Client: How does a nanobody grip a largely helical surface where aromatic and aliphatic side chains lie among charged and polar ones? My target is a DUF739 domain-containing protein from Veillonellaceae, or possibly one domain of it.

Target sequence: MPFTFDYRLLHCFIAKHFQSQAQFAQFLGISPQELKDRLDNEVPFTQREIDLTVCYATNKILTADQIVKLFFTHAVKKVDE

Starting nanobody: QVQLQESGGGLVQTGGSLRLSCKASGRTSSIKEMAWSRQAPGKQREFVASILKIGDPTYYSGSVKGRFTVSRDNAKETVYLQMNDLKPEDSAVYYCAALVVERRGGLYNPDYYWGRGTQVTVSS

Folding the sequences together gives this model.
Amino acid sequence: MPFTFDYRLLHCFIAKHFQSQAQFAQFLGISPQELKDRLDNEVPFTQREIDLTVCYATNKILTADQIVKLFFTHAVKKVDE
Amino acid sequence: QVQLQESGGGLVQTGGSLRLSCKASGRTSSIKEMAWSRQAPGKQREFVASILKIGDPTYYSGSVKGRFTVSRDNAKETVYLQMNDLKPEDSAVYYCAALVVERRGGLYNPDYYWGRGTQVTVSS
Repeated sequence: MPFTFDYRLLHCFIAKHFQSQAQFAQFLGISPQELKDRLDNEVPFTQREIDLTVCYATNKILTADQIVKLFFTHAVKKVDE
Repeated sequence: QVQLQESGGGLVQTGGSLRLSCKASGRTSSIKEMAWSRQAPGKQREFVASILKIGDPTYYSGSVKGRFTVSRDNAKETVYLQMNDLKPEDSAVYYCAALVVERRGGLYNPDYYWGRGTQVTVSS
């Protein structure tokens, strides 16, 4: 596994703006299992999925800082442990 | 509240081209994304291409990138899928979809509206 991301803030964002992970999956146009795979770092979010969230998940376009916090917060993986 | 009508499907030889059209009607001002998906027999429906309303950015699955082009004609409320260099694995029912997002009570309620689909068959 190369890089993993910490999605704790994205989980909070989903809870704040959608009824459920299933509703967020519907918003992205993917199945609930496909969303689970992304949140579990098995498969990365696509650029389309990130851009949908940026443009349409709130009433404003998300800032660069918000995008980094939601999608690109690195989970530090110990090397040579 | 949104109706979608696909056209342009058919039978074509490997290496050929087709252009699909999807005309939207109804409450089209609420559409945030127009997308193409496809479903081959016995397989799950998969994303093909889409275009967002804001700025017209386009997105493609890896399997079609470089061969397919999505575009939009705002005056006609129509999205197109130009499919070039077609391969047998592109054979599927192609569906047009529209994402509508409404906010109620502080929560977003996304809806996808789907067309009936158009068959594309690519022969060897």

Consultant: It has to cover the greasy parts without leaving buried polar groups unpartnered. All structures and outcomes here are computed, not measured, with binding judged from the modelled interface. Numbering runs sequentially along each chain, without an antibody scheme. Each variant carries substitutions in the binder and is compared with the parent, the best design so far.

Client: Consider E33D. Does it raise, lower or preserve predicted binding?

Consultant: It lowers it greatly. Glu33, in CDR1, forms a salt bridge with target Arg48 and rests against target Leu52. With aspartate, no reliable bound arrangement emerges. The charge is unchanged, so the shorter side chain probably cannot reach its partner.

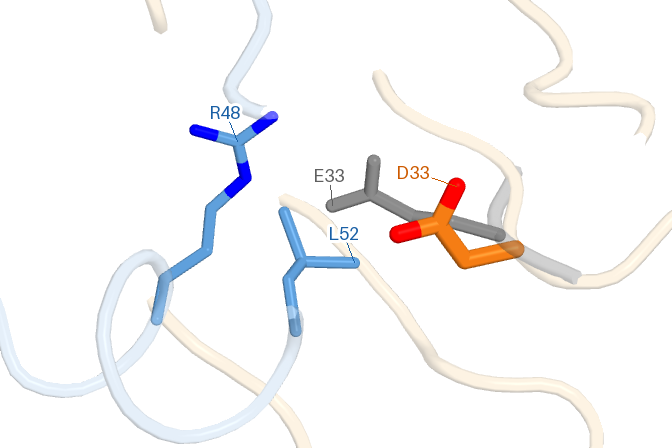
E33D laid onto the parent's pose near target Arg48 and Leu52, with the old side chain gray, the new one orange and target residues blue. Each close-up shows one of several predicted models, with close polar atoms joined by dashes; the text counts only contacts that most of the models share.

Client: Is predicted binding worse or better with N109S?

Consultant: Neither; it is about the same. Asn109 in CDR3 only grazes target Gln23, as does serine, so little seems to depend on this side chain. The parent stays.

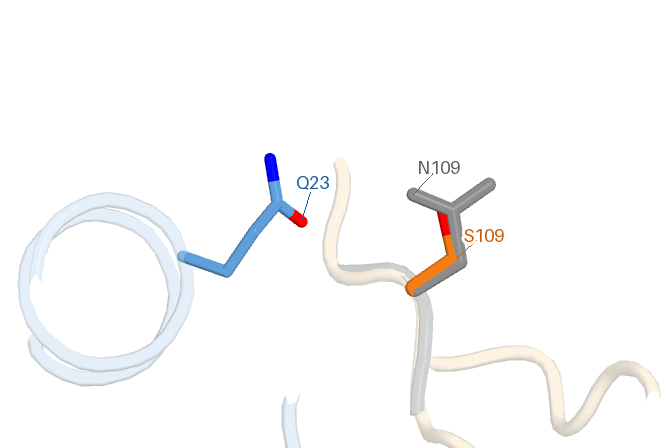
N109S beside target Gln23.

Client: After E33Q and I54W, is the binder expected to attach better?

Consultant: No, far less well. In the parent, Glu33 pairs with target Arg48, while CDR2's Ile54 lies against target Tyr56 and makes a backbone hydrogen bond with it. The variant has no convincing pose. Glutamine removes a charge and tryptophan adds bulk, and either could be responsible.

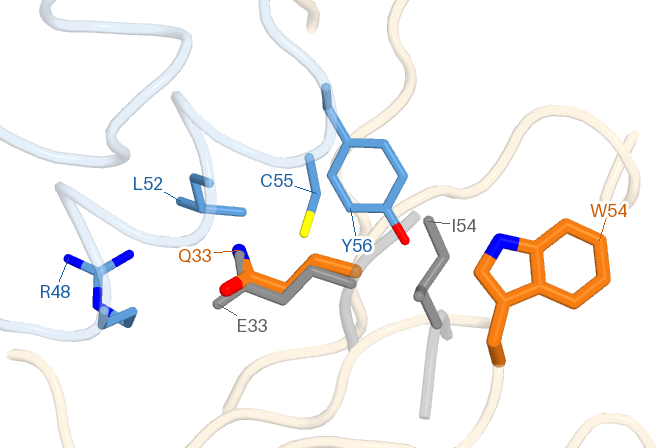
E33Q and I54W with target Arg48, Leu52, Cys55 and Tyr56.

Client: Are L52Y and Y112D harmful or helpful to the modelled complex?

Consultant: Very harmful. The binder's Leu52, in CDR2, nestles against target Asp51, Leu52 and Tyr56. Its Tyr112, in CDR3, touches target Gly29 and hydrogen-bonds to target Arg48. The variant's placement is too uncertain to show whether the added ring or the removed one matters more.

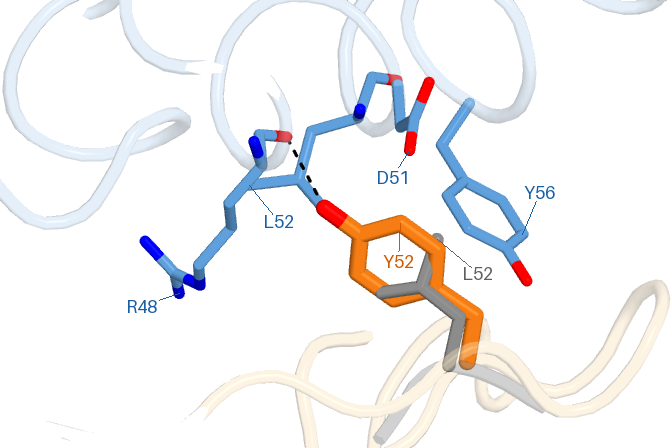
L52Y near target Arg48, Asp51, Leu52 and Tyr56.

Client: Take L52N alone. Does predicted binding rise, fall or hold?

Consultant: It falls steeply, leaving no dependable pose. Asparagine is close to leucine in size but polar. I infer that its amide gains too little against target Leu52 and Tyr56 to repay the loss of surrounding water.

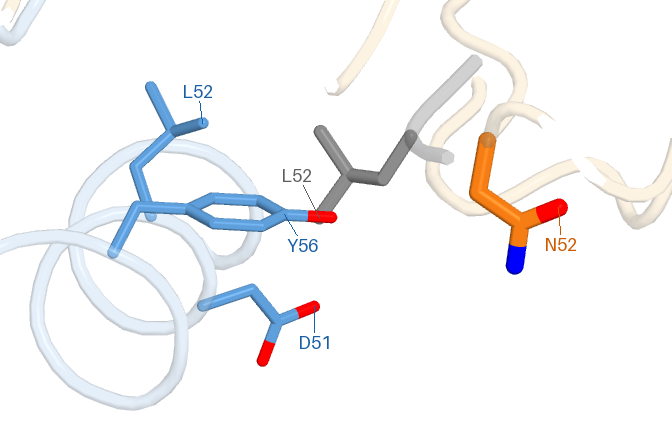
L52N with target Asp51, Leu52 and Tyr56.

Client: Is binding expected to be worse or better with L99R?

Consultant: Much worse. Leu99 in CDR3 sits against target Phe27, and with arginine the complex cannot be placed with confidence. A long, charged side chain probably fits this hydrophobic contact poorly.

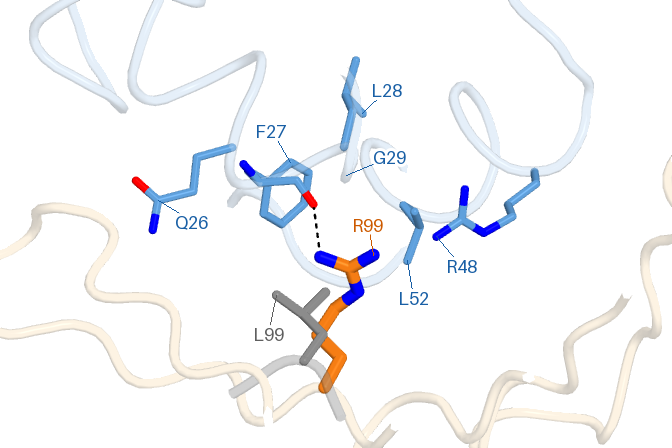
L99R near target Gln26, Phe27, Leu28, Gly29, Arg48 and Leu52.

Client: Does the modelled binder attach better after Y112W?

Consultant: Yes, it attaches better, and this variant becomes the parent. Tryptophan gives up tyrosine's hydrogen bond to target Arg48, but keeps the contact with target Gly29, leans on target Gln26 and hydrogen-bonds to that residue's backbone. The broader ring and its NH donor plausibly suit this helix end. The gain comes despite binder Lys32 losing a backbone hydrogen bond to target Tyr56.

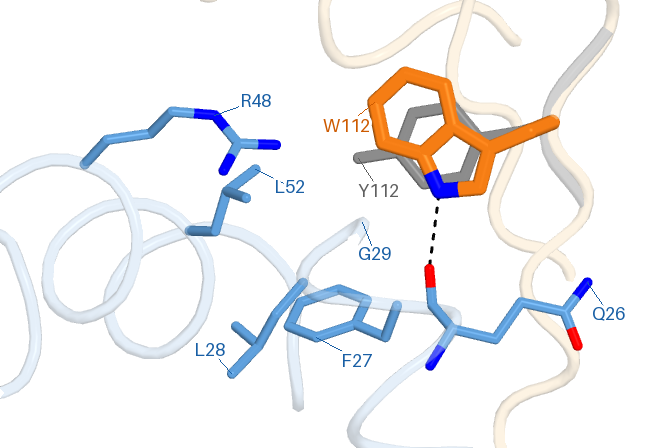
Y112W with target Gln26, Phe27, Leu28, Gly29, Arg48 and Leu52.

Client: Are L52N and N109R together predicted to harm or help?

Consultant: They harm the complex badly. Binder Leu52 covered target Asp51 and Leu52, and Asn109 brushed target Gln23, but neither replacement keeps a lasting contact. The binder shifts, gaining a hydrogen bond from its Ser50 to target Arg48 while its Ile54 leaves target Tyr56. L52N was damaging alone, so it is the likelier cause.

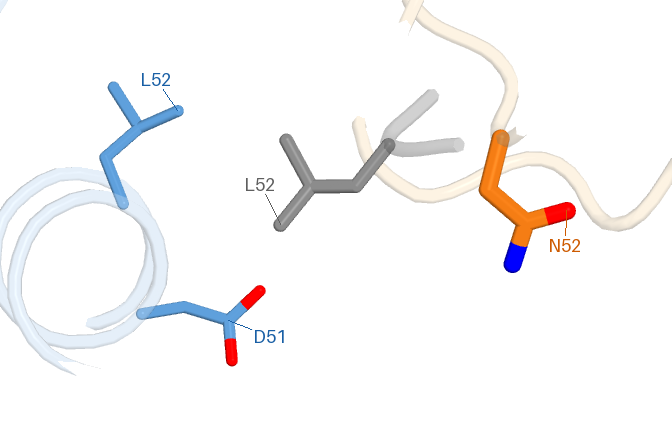
L52N beside target Asp51 and Leu52.

Client: Consider E33Y. Does it raise, lower or preserve computed binding?

Consultant: It lowers it sharply, and no credible pose remains. Tyrosine cannot reproduce the salt bridge to target Arg48, and its rigid ring may crowd the space beside target Leu52.

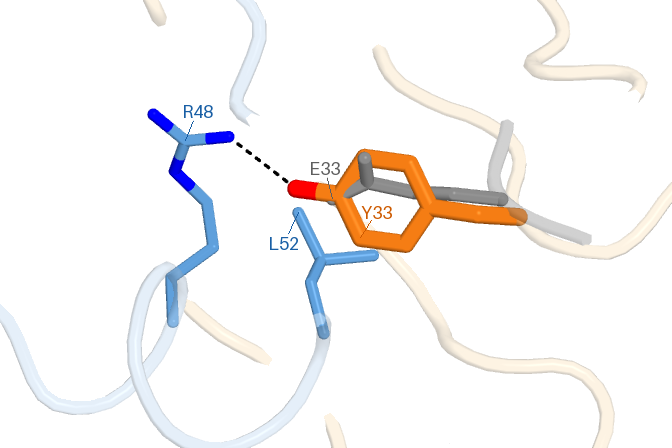
E33Y near target Arg48 and Leu52.

Client: Is predicted binding worse or better with L99Y and L107F?

Consultant: Far worse. Tyr99 trades leucine's packing on target Phe27 for hydrogen bonds to the backbone of target Gln26, Phe27 and Gly29. In CDR3, Leu107 lay along target His17, Phe18 and Gln19, whereas Phe107 merely skims target Gln23. Binder Glu33 and Leu52 also lose their packing on target Leu52, and framework Phe47 leaves target Arg48. The new hydrogen bonds apparently do not compensate.

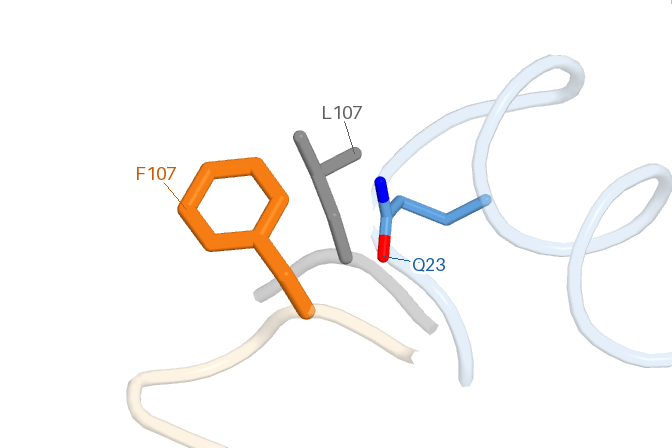
L107F near target Gln23, with the old binder laid onto the new pose.

Client: With L107F alone, is the binder expected to attach better?

Consultant: Yes, it attaches better, and L107F joins the parent. Phenylalanine keeps leucine's contacts with target His17, Phe18 and Gln19 and extends to target Lys16, probably because a flat ring covers more of this stretch. That points to L99Y, alone or in combination, as the previous variant's problem.

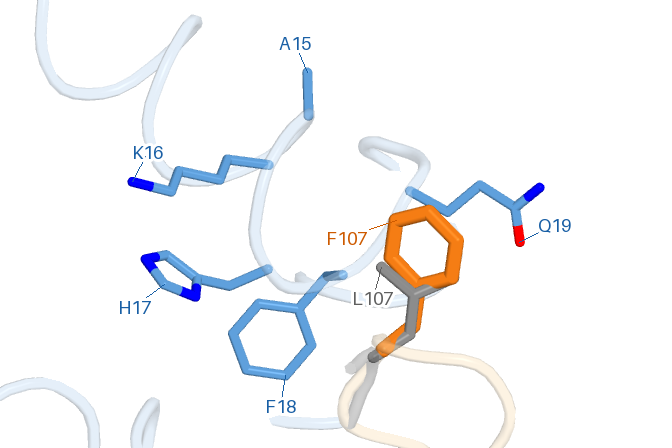
L107F with target Ala15, Lys16, His17, Phe18 and Gln19.

Client: Are Y108T and P110F harmful or helpful to the predicted complex?

Consultant: Helpful, and both CDR3 substitutions are carried forward. Thr108 keeps tyrosine's backbone-to-backbone hydrogen bond with target His17 and its contact with target Phe18. It covers less surface, and hydrogen-bonds to the backbone of target Ala57 instead of Asn59. Pro110 touched target Gln23, Gln26 and Phe27; Phe110 exchanges the first of these for target Phe18, so it meets both aromatic rings.

Binder Arg103 also gains contact with target Tyr56 and a hydrogen bond to the backbone of target Cys55, while binder Val101 leaves target Phe27. The loop may fit better overall, but neither substitution can be credited separately.

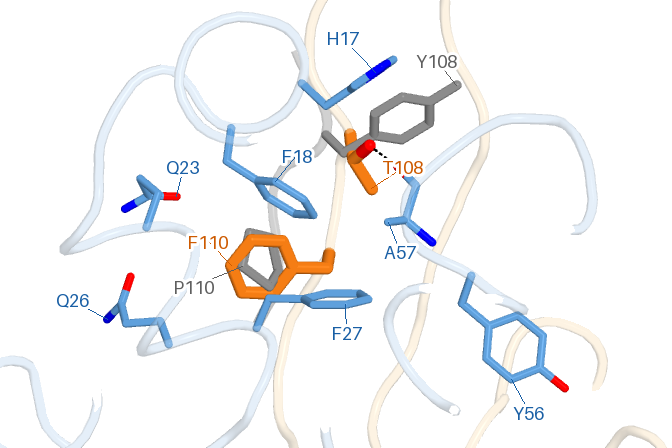
Y108T and P110F with target His17, Phe18, Gln23, Gln26, Phe27, Tyr56 and Ala57.

Client: Take Y59I with F107G. Does predicted binding rise, fall or hold?

Consultant: It falls a long way. CDR2's Tyr59 lies against target Gln47, Arg48 and Asp51 and hydrogen-bonds to the aspartate; isoleucine retains only the arginine contact. Gly107 scarcely reaches target His17, where phenylalanine spanned target Lys16 to Gln19. Two separate patches lose coverage, and both losses may count.

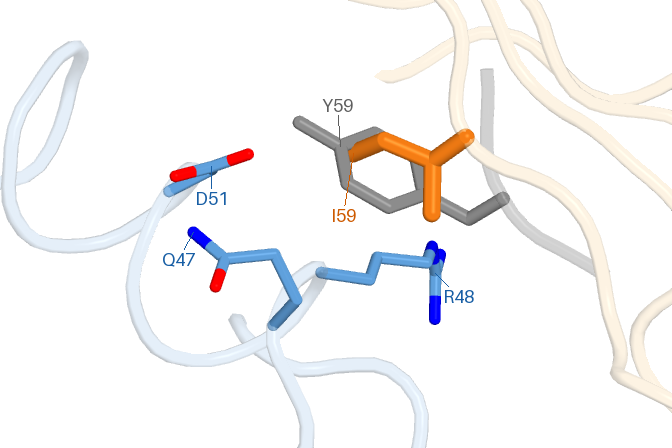
Y59I with target Gln47, Arg48 and Asp51.

Client: Is modelled binding worse or better with L99I and F107P?

Consultant: Much worse, with no trustworthy pose. Isoleucine branches nearer the backbone than leucine and may meet target Phe27 differently. Proline removes the aromatic ring that covered target Lys16 to Gln19 and constrains the loop. Their effects cannot be separated.

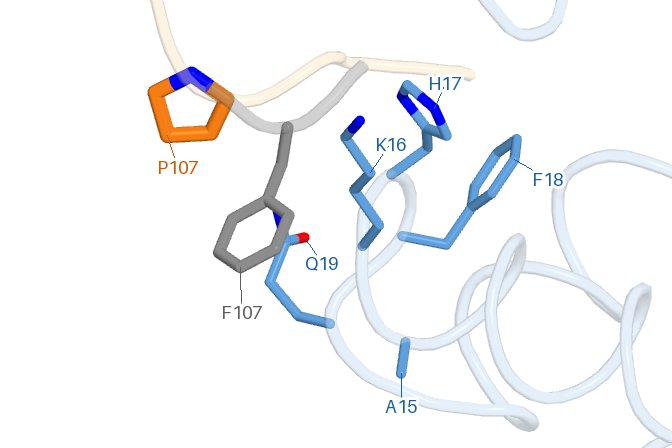
F107P near target Ala15, Lys16, His17, Phe18 and Gln19.

Client: After E33M, is the binder predicted to attach better?

Consultant: No, less well. Methionine touches target Arg48 and Leu52 but forms no salt bridge, and the binder's Leu52 loses contact with target Asp51 and Leu52. A pose survives, as it did not with aspartate or tyrosine in earlier parents. This suggests that a long, flexible side chain fits here and that glutamate's charge adds to the fit.

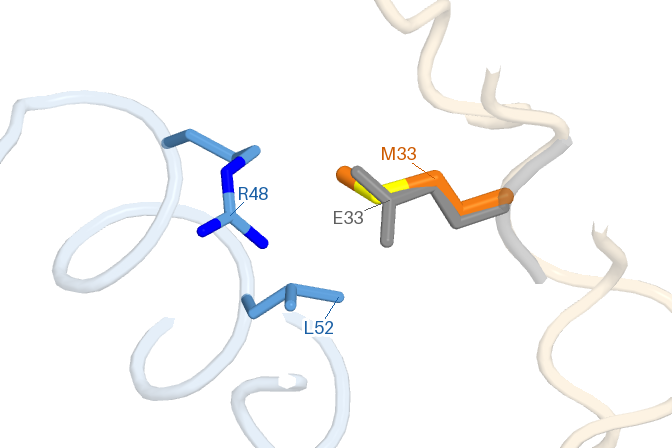
E33M beside target Arg48 and Leu52.

Client: Is L99V expected to be harmful or helpful?

Consultant: Harmful. Valine, apparently too short, makes no consistent contact where leucine met target Phe27. Binder Val101 picks up that ring, but binder Arg103 loses target Cys55 and Tyr56, and binder Phe107 loses target Phe18. Leu99 may therefore help position the rest of CDR3.

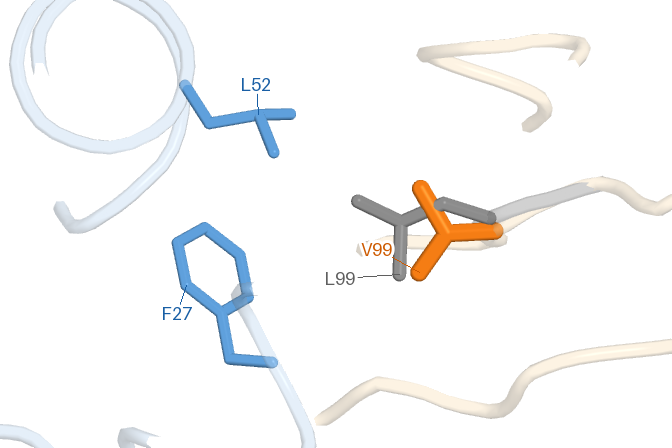
L99V near target Phe27 and Leu52.

Client: Consider K32R. Does it raise, lower or preserve predicted binding?

Consultant: It roughly preserves it, so the parent stays. At this CDR1 position, lysine and arginine, both long and positive, rest on target Tyr56. Binder Arg103 loses its contacts with target Cys55 and Tyr56, and the contacts do not explain why that costs so little.

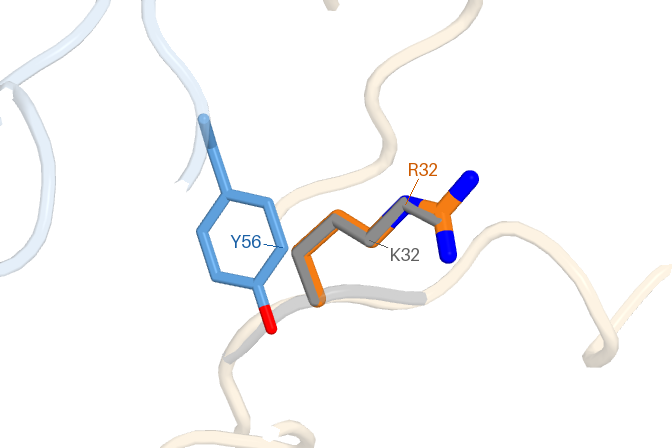
K32R beside target Tyr56.

Client: Is computed binding worse or better with I54V and W112Y?

Consultant: Worse. Val54 keeps the packing and backbone hydrogen bond with target Tyr56 but loses isoleucine's reach to target Cys55 and Ile61. In this parent, Trp112 hydrogen-bonds to the backbone of target Gln26 and Phe27 and touches target Gly29; tyrosine engages only target Phe27. The drop fits the earlier gain from tryptophan, though valine may contribute.

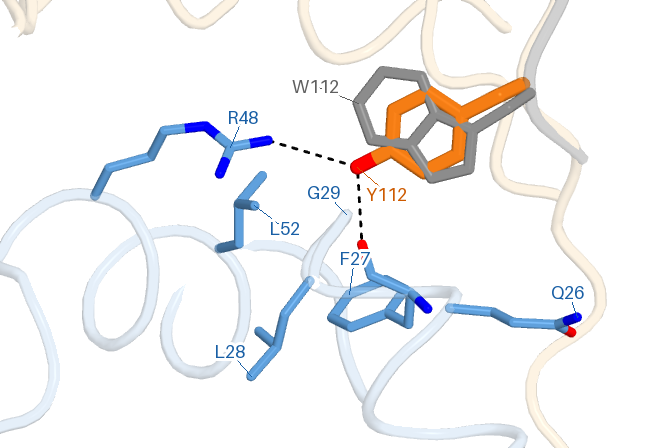
W112Y with target Gln26, Phe27, Leu28, Gly29, Arg48 and Leu52.

Client: Which design comes out best?

Consultant: The one carrying L107F, Y108T, P110F and Y112W, all in CDR3. It is predicted to bind far better than the starting nanobody, and its interface is modelled with confidence.

Final sequence: QVQLQESGGGLVQTGGSLRLSCKASGRTSSIKEMAWSRQAPGKQREFVASILKIGDPTYYSGSVKGRFTVSRDNAKETVYLQMNDLKPEDSAVYYCAALVVERRGGFTNFDWYWGRGTQVTVSS

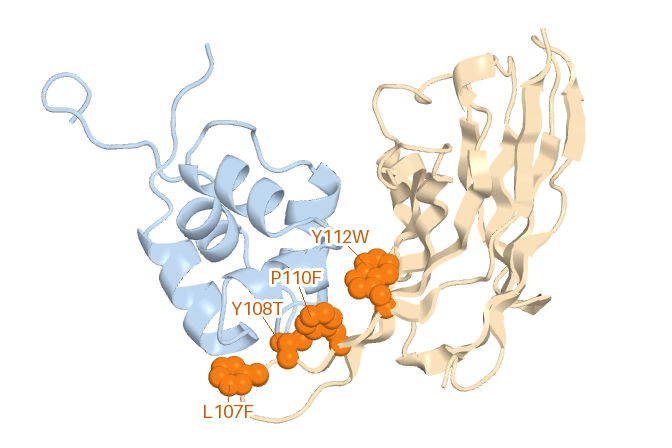
The whole final complex, with the target pale blue, the binder pale orange and the side chains that differ from the start as orange spheres.

Client: What does this target want from a binder?

Consultant: Around target Arg48, Asp51, Leu52 and Tyr56, the predictions favor keeping the starting chemistry. That means binder Glu33 for reach and negative charge, and binder Leu52 for hydrophobic packing. They also support Tyr59, with its ring and hydroxyl, and the aliphatic Ile54, although those were changed only in pairs.

On the neighboring patch, they favor Leu99 against target Phe27, surrounded by broad aromatic side chains from CDR3. Phe107 covers target Lys16 to Gln19, and Trp112 offers a hydrogen bond to the backbone around target Gln26. Phe110, favored jointly with the small polar Thr108, spans target Phe18 and Phe27. Binder position 32 accepts lysine or arginine, and position 109 asparagine or serine.

The predictions argue against shortening or neutralizing binder Glu33, making binder Leu52 polar, or putting a shorter, charged or bulkier residue at position 99. Stripping the ring from position 107 also looks risky, on the evidence of paired substitutions. Extra hydrogen bonds are not expected to help if the surrounding packing is lost.